# Nanobody variants against a secreted actinomycete protein

The site on this target, a secreted protein from Actinomycetes, posed a problem of mixed chemistry. Its strands and loops offered small nonpolar surfaces of valine and proline, interspersed with carboxylates, amides and hydroxyls. A binder had to cover the nonpolar parts without leaving the polar groups short of either water or a partner.

Target sequence: MTVFAALGTAVASTAAPALADGDNSIKVTGVGPENVGVDYTCASNAGVVAIKALAGAPDADRPSASGAQSPVTCDGSPQSDVVVLTGAKLAKGQQVQVRVALVTGDDTVVSGYANVYTLG

Starting nanobody (VHH): QVQLVESGGALVQPGGSLRLSCAASGRTDGIISFRWYRQAPGKEREWVAYIDLRDGSTLYEDSVKGRFTISRDDARNTVYLQMNSLKPEDTAVYYCAAKWGLLLRMYDYWGQGTQVTVSS

Folding the sequences together gives this model.
């Protein structure tokens, strides 16, 4: 069972953004041993203050690594950032479920993205 | 660190054209994207155009689509904004911004701006 409590209970947006104007979206662009690269867009009125990331084995009850990146830029333009993970380092060849989310100050998920990766 | 210098701002009549340049210097090998912004007196800064150096994709704010074109020099240190069919509403200070990234952190760099005035 692949359950990440903080991000696993939120509505996730899985649509790859067409770099659409004003839409809130996030996707993973890369996964390293202790970081996750993301591309995102958020509207200035969405209340988004941070990007959160969770990573762990796809069948684990809990993530083995997590991180947050703040501040974020929400001006409608496409943005790129990196979320540094703390916890267990992800190993080359490891299959990892990664969840990322744009969150408000009270930890409400505005947009999310999840996928499974094999670290190169 | 990266330095950005905009140039090409001028006074032009409605319907005219102007090309802005954004010259990047310093550690430019880490730049992954450029954005143009503008700020009119008494208004909030707004995003105008985006170019992704990783895949060449571009995106524009709705009010400039079809009139403005972002591009870059093959030498990869200068980004342009071609502005056609200029309107008085395009009057603003135009800023170039670059997203610069390493494995653990992303940075935004900004130019000092160049003034564009569209007046009849």

All structures and outcomes here were computed, and none was checked by experiment. Numbering is sequential along each chain and follows no antibody scheme.

In the starting model, the binder's framework Tyr37 hydrogen-bonded to Asp75 and Ser77 in a target loop. Binder Trp47 lay against Gly76, Ser77 and Pro78 of that loop, and Tyr50 and Leu59 of CDR2 also met the proline. Arg54 of CDR2 formed a salt bridge with target Asp39, while Lys99, Leu103 and Met106 of CDR3 engaged the target's strands. Each candidate was made from, and compared with, the best design so far, called the template.

1. Arg35Leu in CDR1, together with Leu59Trp in CDR2, came out far behind in the prediction. In the template, Arg35 had only grazed target Ser77, Pro78 and Gln79, and Leu59 had rested on Pro78. The candidate could not be placed reliably on the target. The bulky indole may have crowded the proline, but its effect could not be separated from the loss of the arginine.

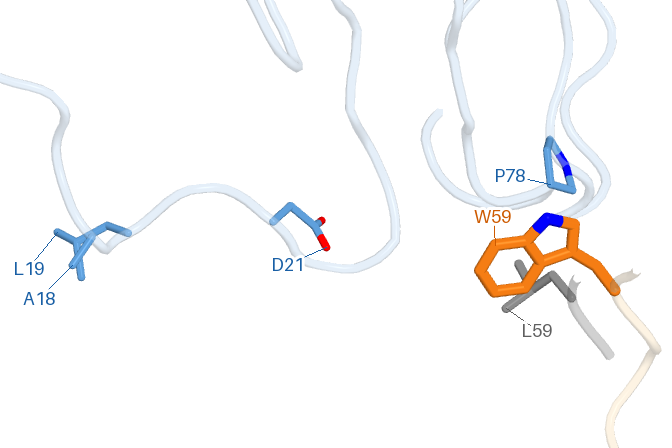
Leu59Trp is shown with the old side chain in gray, the new one in orange, and target Ala18, Leu19, Asp21 and Pro78 in blue. The close-ups each come from a single predicted structure, whose polar contacts are dashed; the description keeps to bonds found in a majority of the models.

2. Arg54Leu in CDR2 put the candidate far behind the template. The arginine had paired with target Asp39, and without it no dependable binding mode emerged. Leucine offers a carboxylate neither charge nor hydrogen bonds, so this single substitution suggested that the salt bridge helped to anchor the modelled complex.

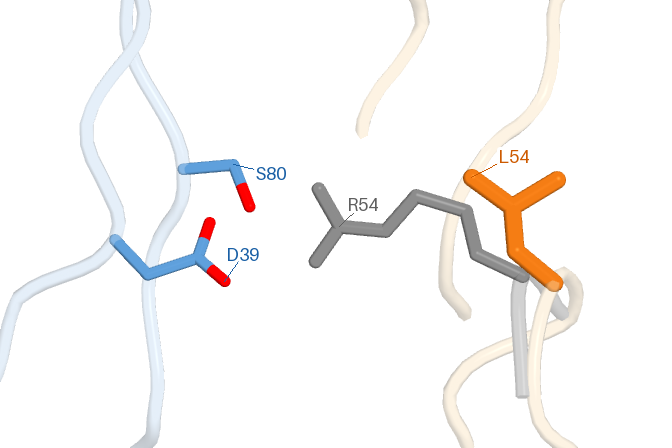
Arg54Leu is laid onto the template's pose beside target Asp39 and Ser80.

3. With Ile32Tyr in CDR1, the candidate fell far behind. The isoleucine had made only glancing contact with target Ser80, yet the tyrosine left the binder's placement uncertain. So faint a contact did not explain the result, although there may have been too little room for a ring.

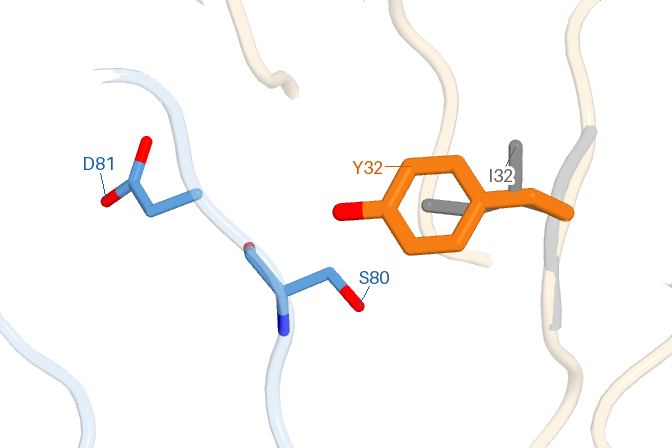
Ile32Tyr is superimposed on the template's pose near target Ser80 and Asp81.

4. Leu104Asn in CDR3 came out far ahead in the prediction. Leucine had merely brushed target Asn35, Val82 and Val84, whereas asparagine hydrogen-bonded to Asn35 and sat against Val84. An amide can both donate and accept hydrogen bonds, and it probably suited this spot because it gave the target's own amide a partner while still fitting beside the valine. This candidate became the template.

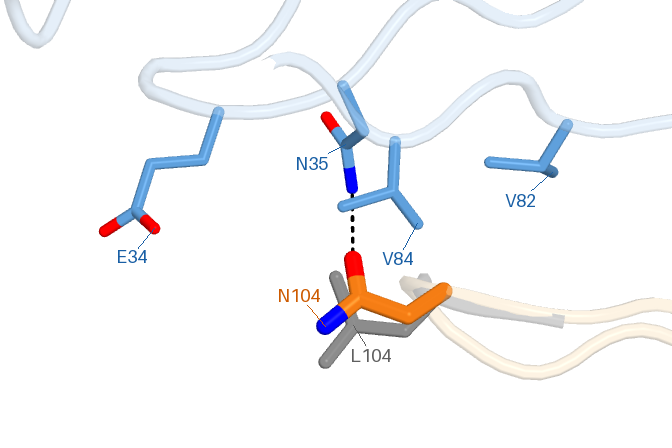
Leu104Asn is shown among target Glu34, Asn35, Val82 and Val84.

5. The neighbouring CDR3 substitutions Trp100Arg and Gly101Tyr moved the candidate ahead. Position 100 had no persistent target contact before or after, but Tyr101 lay against target Val3 and Val82, where glycine had held nothing. Elsewhere, binder Lys99 stopped packing against target Ser80, and the backbone of binder Leu103 lost its hydrogen bond to target Asn35. The ring's new nonpolar contact plausibly outweighed those losses, though Arg100 may also have contributed. Both substitutions were carried forward.

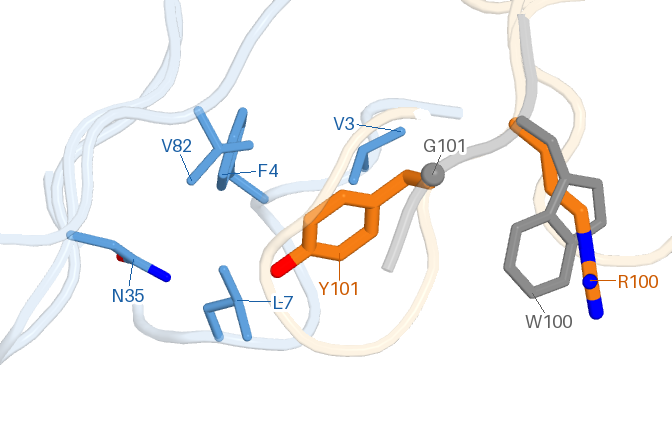
Gly101Tyr and Trp100Arg are shown with target Val3, Phe4, Leu7, Asn35 and Val82, with the old binder laid onto the new pose.

6. Combining Asn104Tyr with Met106Gly, both in CDR3, left the candidate far behind. Asn104 had engaged target Asn35 and Val84, and Met106 had stretched across target Ser80, Asp81 and Val82. No credible complex was predicted once they were replaced. Losing the amide could have been responsible, as could exchanging the methionine's packing surface for a flexible glycine.

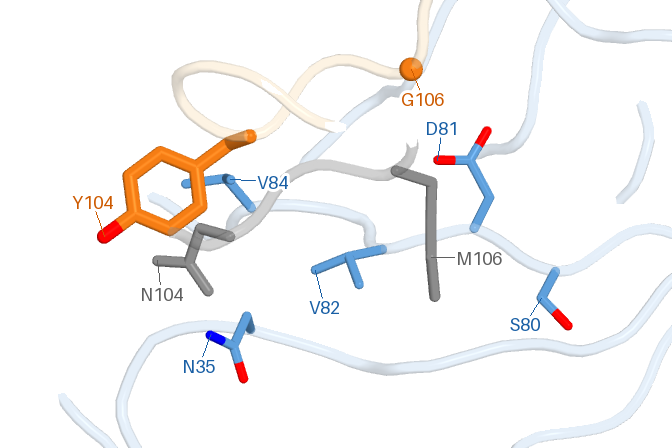
Asn104Tyr and Met106Gly appear with target Asn35, Ser80, Asp81, Val82 and Val84.

7. Arg35Ile in CDR1 and Met106Phe in CDR3 together came out behind. Isoleucine skimmed the same target residues as arginine had, and phenylalanine kept the methionine's contacts with target Ser80, Asp81 and Val82. Binder Lys99 regained its packing against Ser80, but binder Tyr37 lost both its hydrogen bond and its packing with target Asp75. A looser hold on that loop may have been the cost, though it could not be assigned to either substitution.

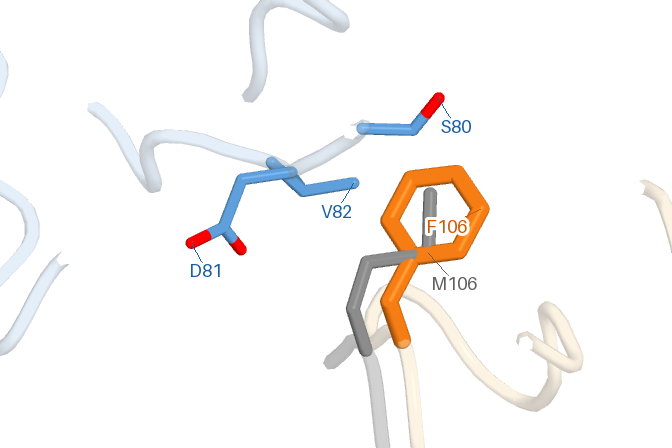
Met106Phe is shown against target Ser80, Asp81 and Val82.

8. The candidate carrying Arg54Glu in CDR2 and Tyr101Phe in CDR3 finished far behind. In the template, Arg54 had bridged to target Asp39 and hydrogen-bonded to target Ser80, while Tyr101 had covered target Val3 and Val82. The candidate had no trustworthy placement. Phenylalanine preserved the ring, so the likelier cause was the charge reversal, which would have set one carboxylate against another.

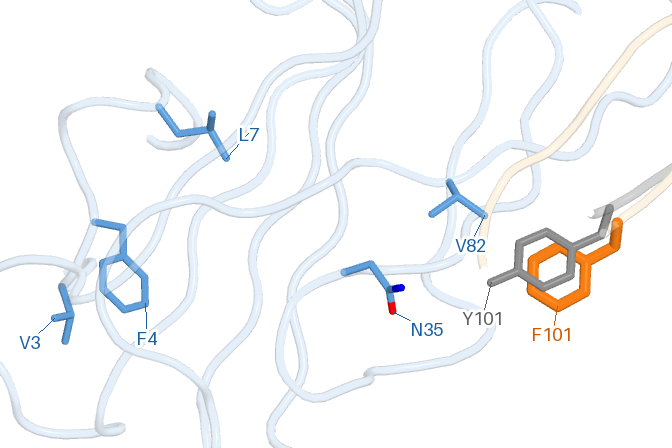
Tyr101Phe is drawn with target Val3, Phe4, Leu7, Asn35 and Val82.

9. Tyr50Phe in CDR2, paired with Leu102Glu in CDR3, came out ahead in the prediction. Phenylalanine rested on target Pro78 as tyrosine had, so that contact evidently did not require the hydroxyl. Neither leucine nor glutamate at position 102 touched the target consistently. The contacts therefore left the gain unexplained, and both substitutions passed into the template.

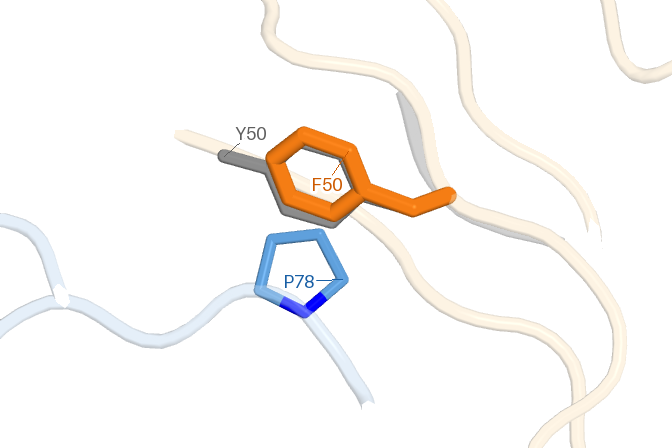
Tyr50Phe is shown next to target Pro78.

10. Tyr101Thr and Asn104Tyr in CDR3 dropped the candidate far behind. Threonine lost the ring's contact with target Val82, and Tyr104 still lay against target Asn35 and Val84 but made no hydrogen bond to Asn35. Hydrogen bonds returned between binder Lys99 and the backbone of target Ser80, and between the backbone of binder Leu103 and Asn35. These apparently could not make up for the lost ring packing, the lost amide pairing, or both.

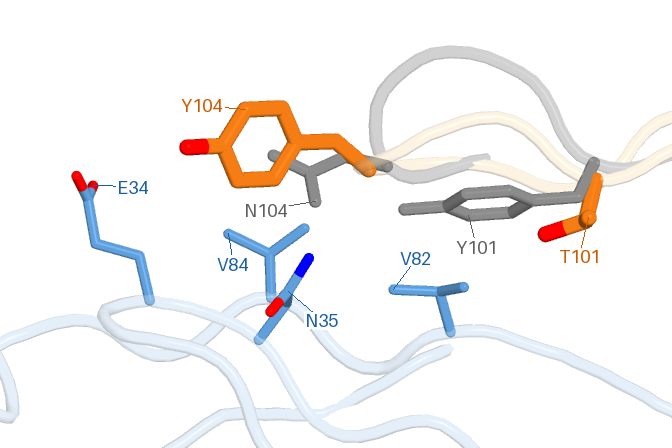
Asn104Tyr and Tyr101Thr appear beside target Glu34, Asn35, Val82 and Val84.

11. On its own, Leu59Phe in CDR2 came out far behind. The ring still met target Pro78, as leucine had, but binder Asn104 lost its packing against target Val84. A larger, stiffer side chain may have shifted how the nanobody was seated. That reading also fitted the tryptophan in candidate 1, although the contact changes were modest for so large a setback.

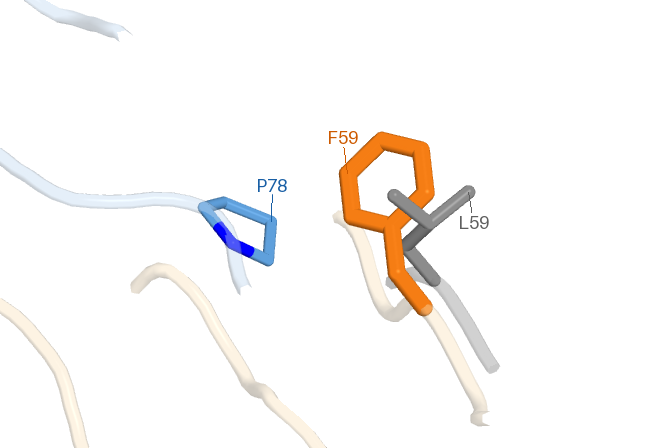
Leu59Phe is drawn alongside target Pro78.

12. The prediction placed Lys99Gln, in CDR3, far behind the template. Glutamine kept the hydrogen bond to target Gln79, and it added packing against target Ser80 and a hydrogen bond to that residue's backbone. Meanwhile, binder Asn104 ceased to pack against target Asn35 and Val84. The local gains may have come at the expense of the fit further along CDR3, and removing a positive charge near an acidic surface may also have hurt.

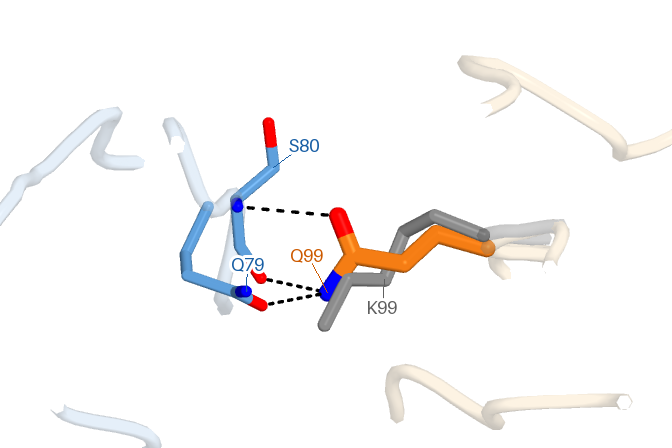
Lys99Gln is shown with target Gln79 and Ser80.

13. Arg54Ser in CDR2 with Asn104Ile in CDR3 ended far behind. The pair removed the side chains that had formed the salt bridge to target Asp39 and the hydrogen bond to target Asn35, and no convincing complex remained. Serine is short and neutral, and isoleucine has no polar group on its side chain, so either loss might have been enough.

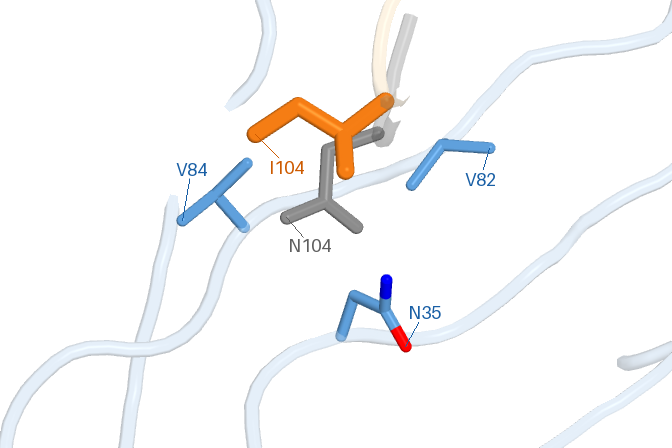
Asn104Ile is shown near target Asn35, Val82 and Val84.

14. With Arg35Asn in CDR1 and Arg54Leu in CDR2, the candidate came out far behind. Arg35 had lightly touched target Ser77, Pro78 and Gln79, and Arg54 had held target Asp39; without them the binder found no well-defined position. Arg54Leu alone had done the same in candidate 2, so little could be inferred about asparagine at binder position 35.

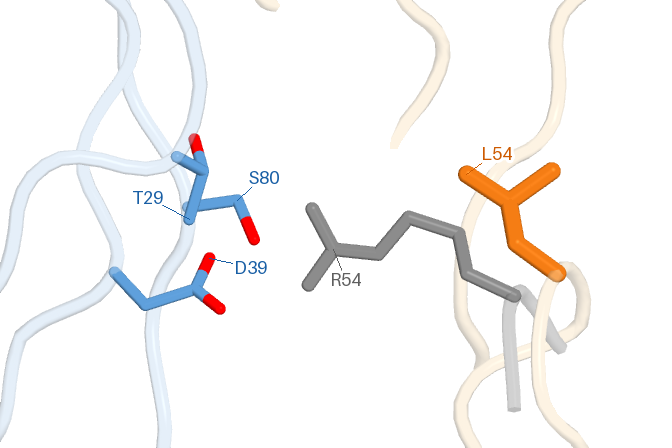
Arg54Leu appears with target Thr29, Asp39 and Ser80.

15. The CDR2 pair Phe50Ile and Arg54Tyr trailed far behind in the prediction. It took away both the ring on target Pro78 and the charge facing target Asp39, and the resulting placement was unreliable. Tyrosine can donate a hydrogen bond but cannot supply a positive charge, and the branched isoleucine may also have covered the proline less well than a flat ring.

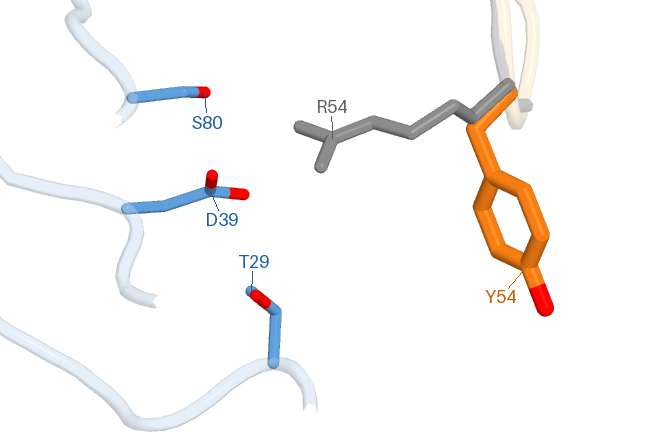
Arg54Tyr is laid onto the template's pose with target Thr29, Asp39 and Ser80.

16. Ile32Leu in CDR1 and Phe50Pro in CDR2 sent the candidate far behind. The modelled binder sat differently: Pro50 kept no stable contact where phenylalanine had met target Pro78, and residue 32 moved from the edge of target Ser80 to lie against target Arg99, Gly112, Tyr113 and Ala114. Proline removed both the aromatic ring and a backbone hydrogen-bond donor, making it the more plausible cause, although it was not tested alone.

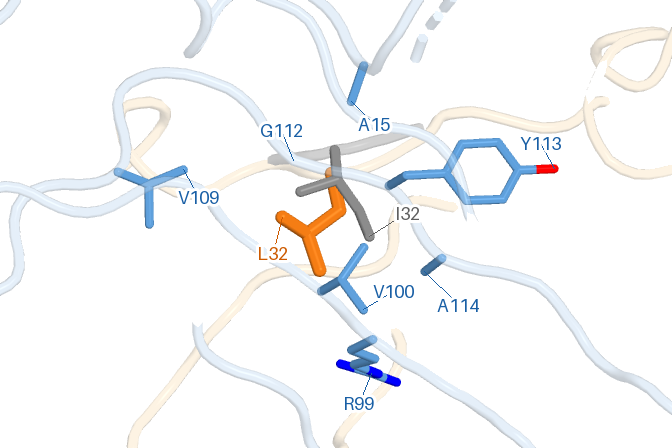
Ile32Leu is shown with target residues including Arg99, Gly112, Tyr113 and Ala114, with the old binder laid onto the new pose.

The best design overall was candidate 9, which carried Tyr50Phe, Trp100Arg, Gly101Tyr, Leu102Glu and Leu104Asn. It came out far ahead of the starting nanobody, and its interface was predicted with confidence.

Final sequence: QVQLVESGGALVQPGGSLRLSCAASGRTDGIISFRWYRQAPGKEREWVAFIDLRDGSTLYEDSVKGRFTISRDDARNTVYLQMNSLKPEDTAVYYCAAKRYELNRMYDYWGQGTQVTVSS

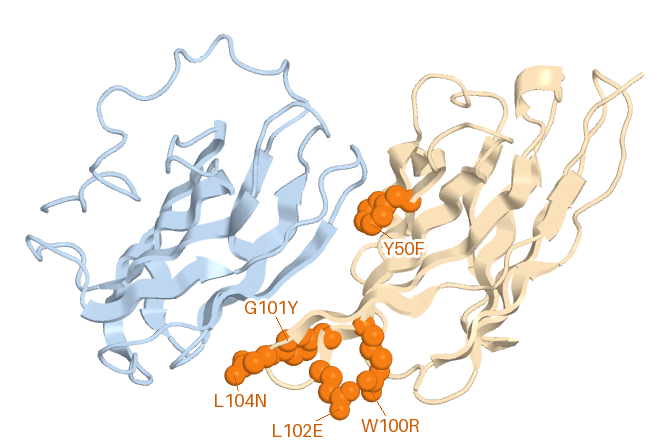
The whole final complex is shown with the target in pale blue, the binder in pale orange, and the side chains that differ from the start as orange spheres.

At the target loop from Asp75 to Pro78, the predictions favored a binder with a hydrogen-bonding Tyr37, aromatic rings at positions 47 and 50, and a leucine at 59. On the strands, they favored Arg54 opposite target Asp39, Lys99 at target Gln79, and the small amide of Asn104 at target Asn35 and Val84, which was the only gain traced to a single substitution. Binder Tyr101 and Met106 supplied packing around target Val82, although the evidence for them came from paired substitutions. Binder Asp52 remained close to the like charge of target Asp39, a possible liability that went untested.

The changes to avoid, by these predictions, were removing the positive charge at binder position 54 or 99, introducing an aromatic ring at 32 or 59, and putting a bulkier, more hydrophobic residue in place of Asn104. The favored binder met the target's polar groups with complementary partners and covered its proline and valines with side chains of a fitting size.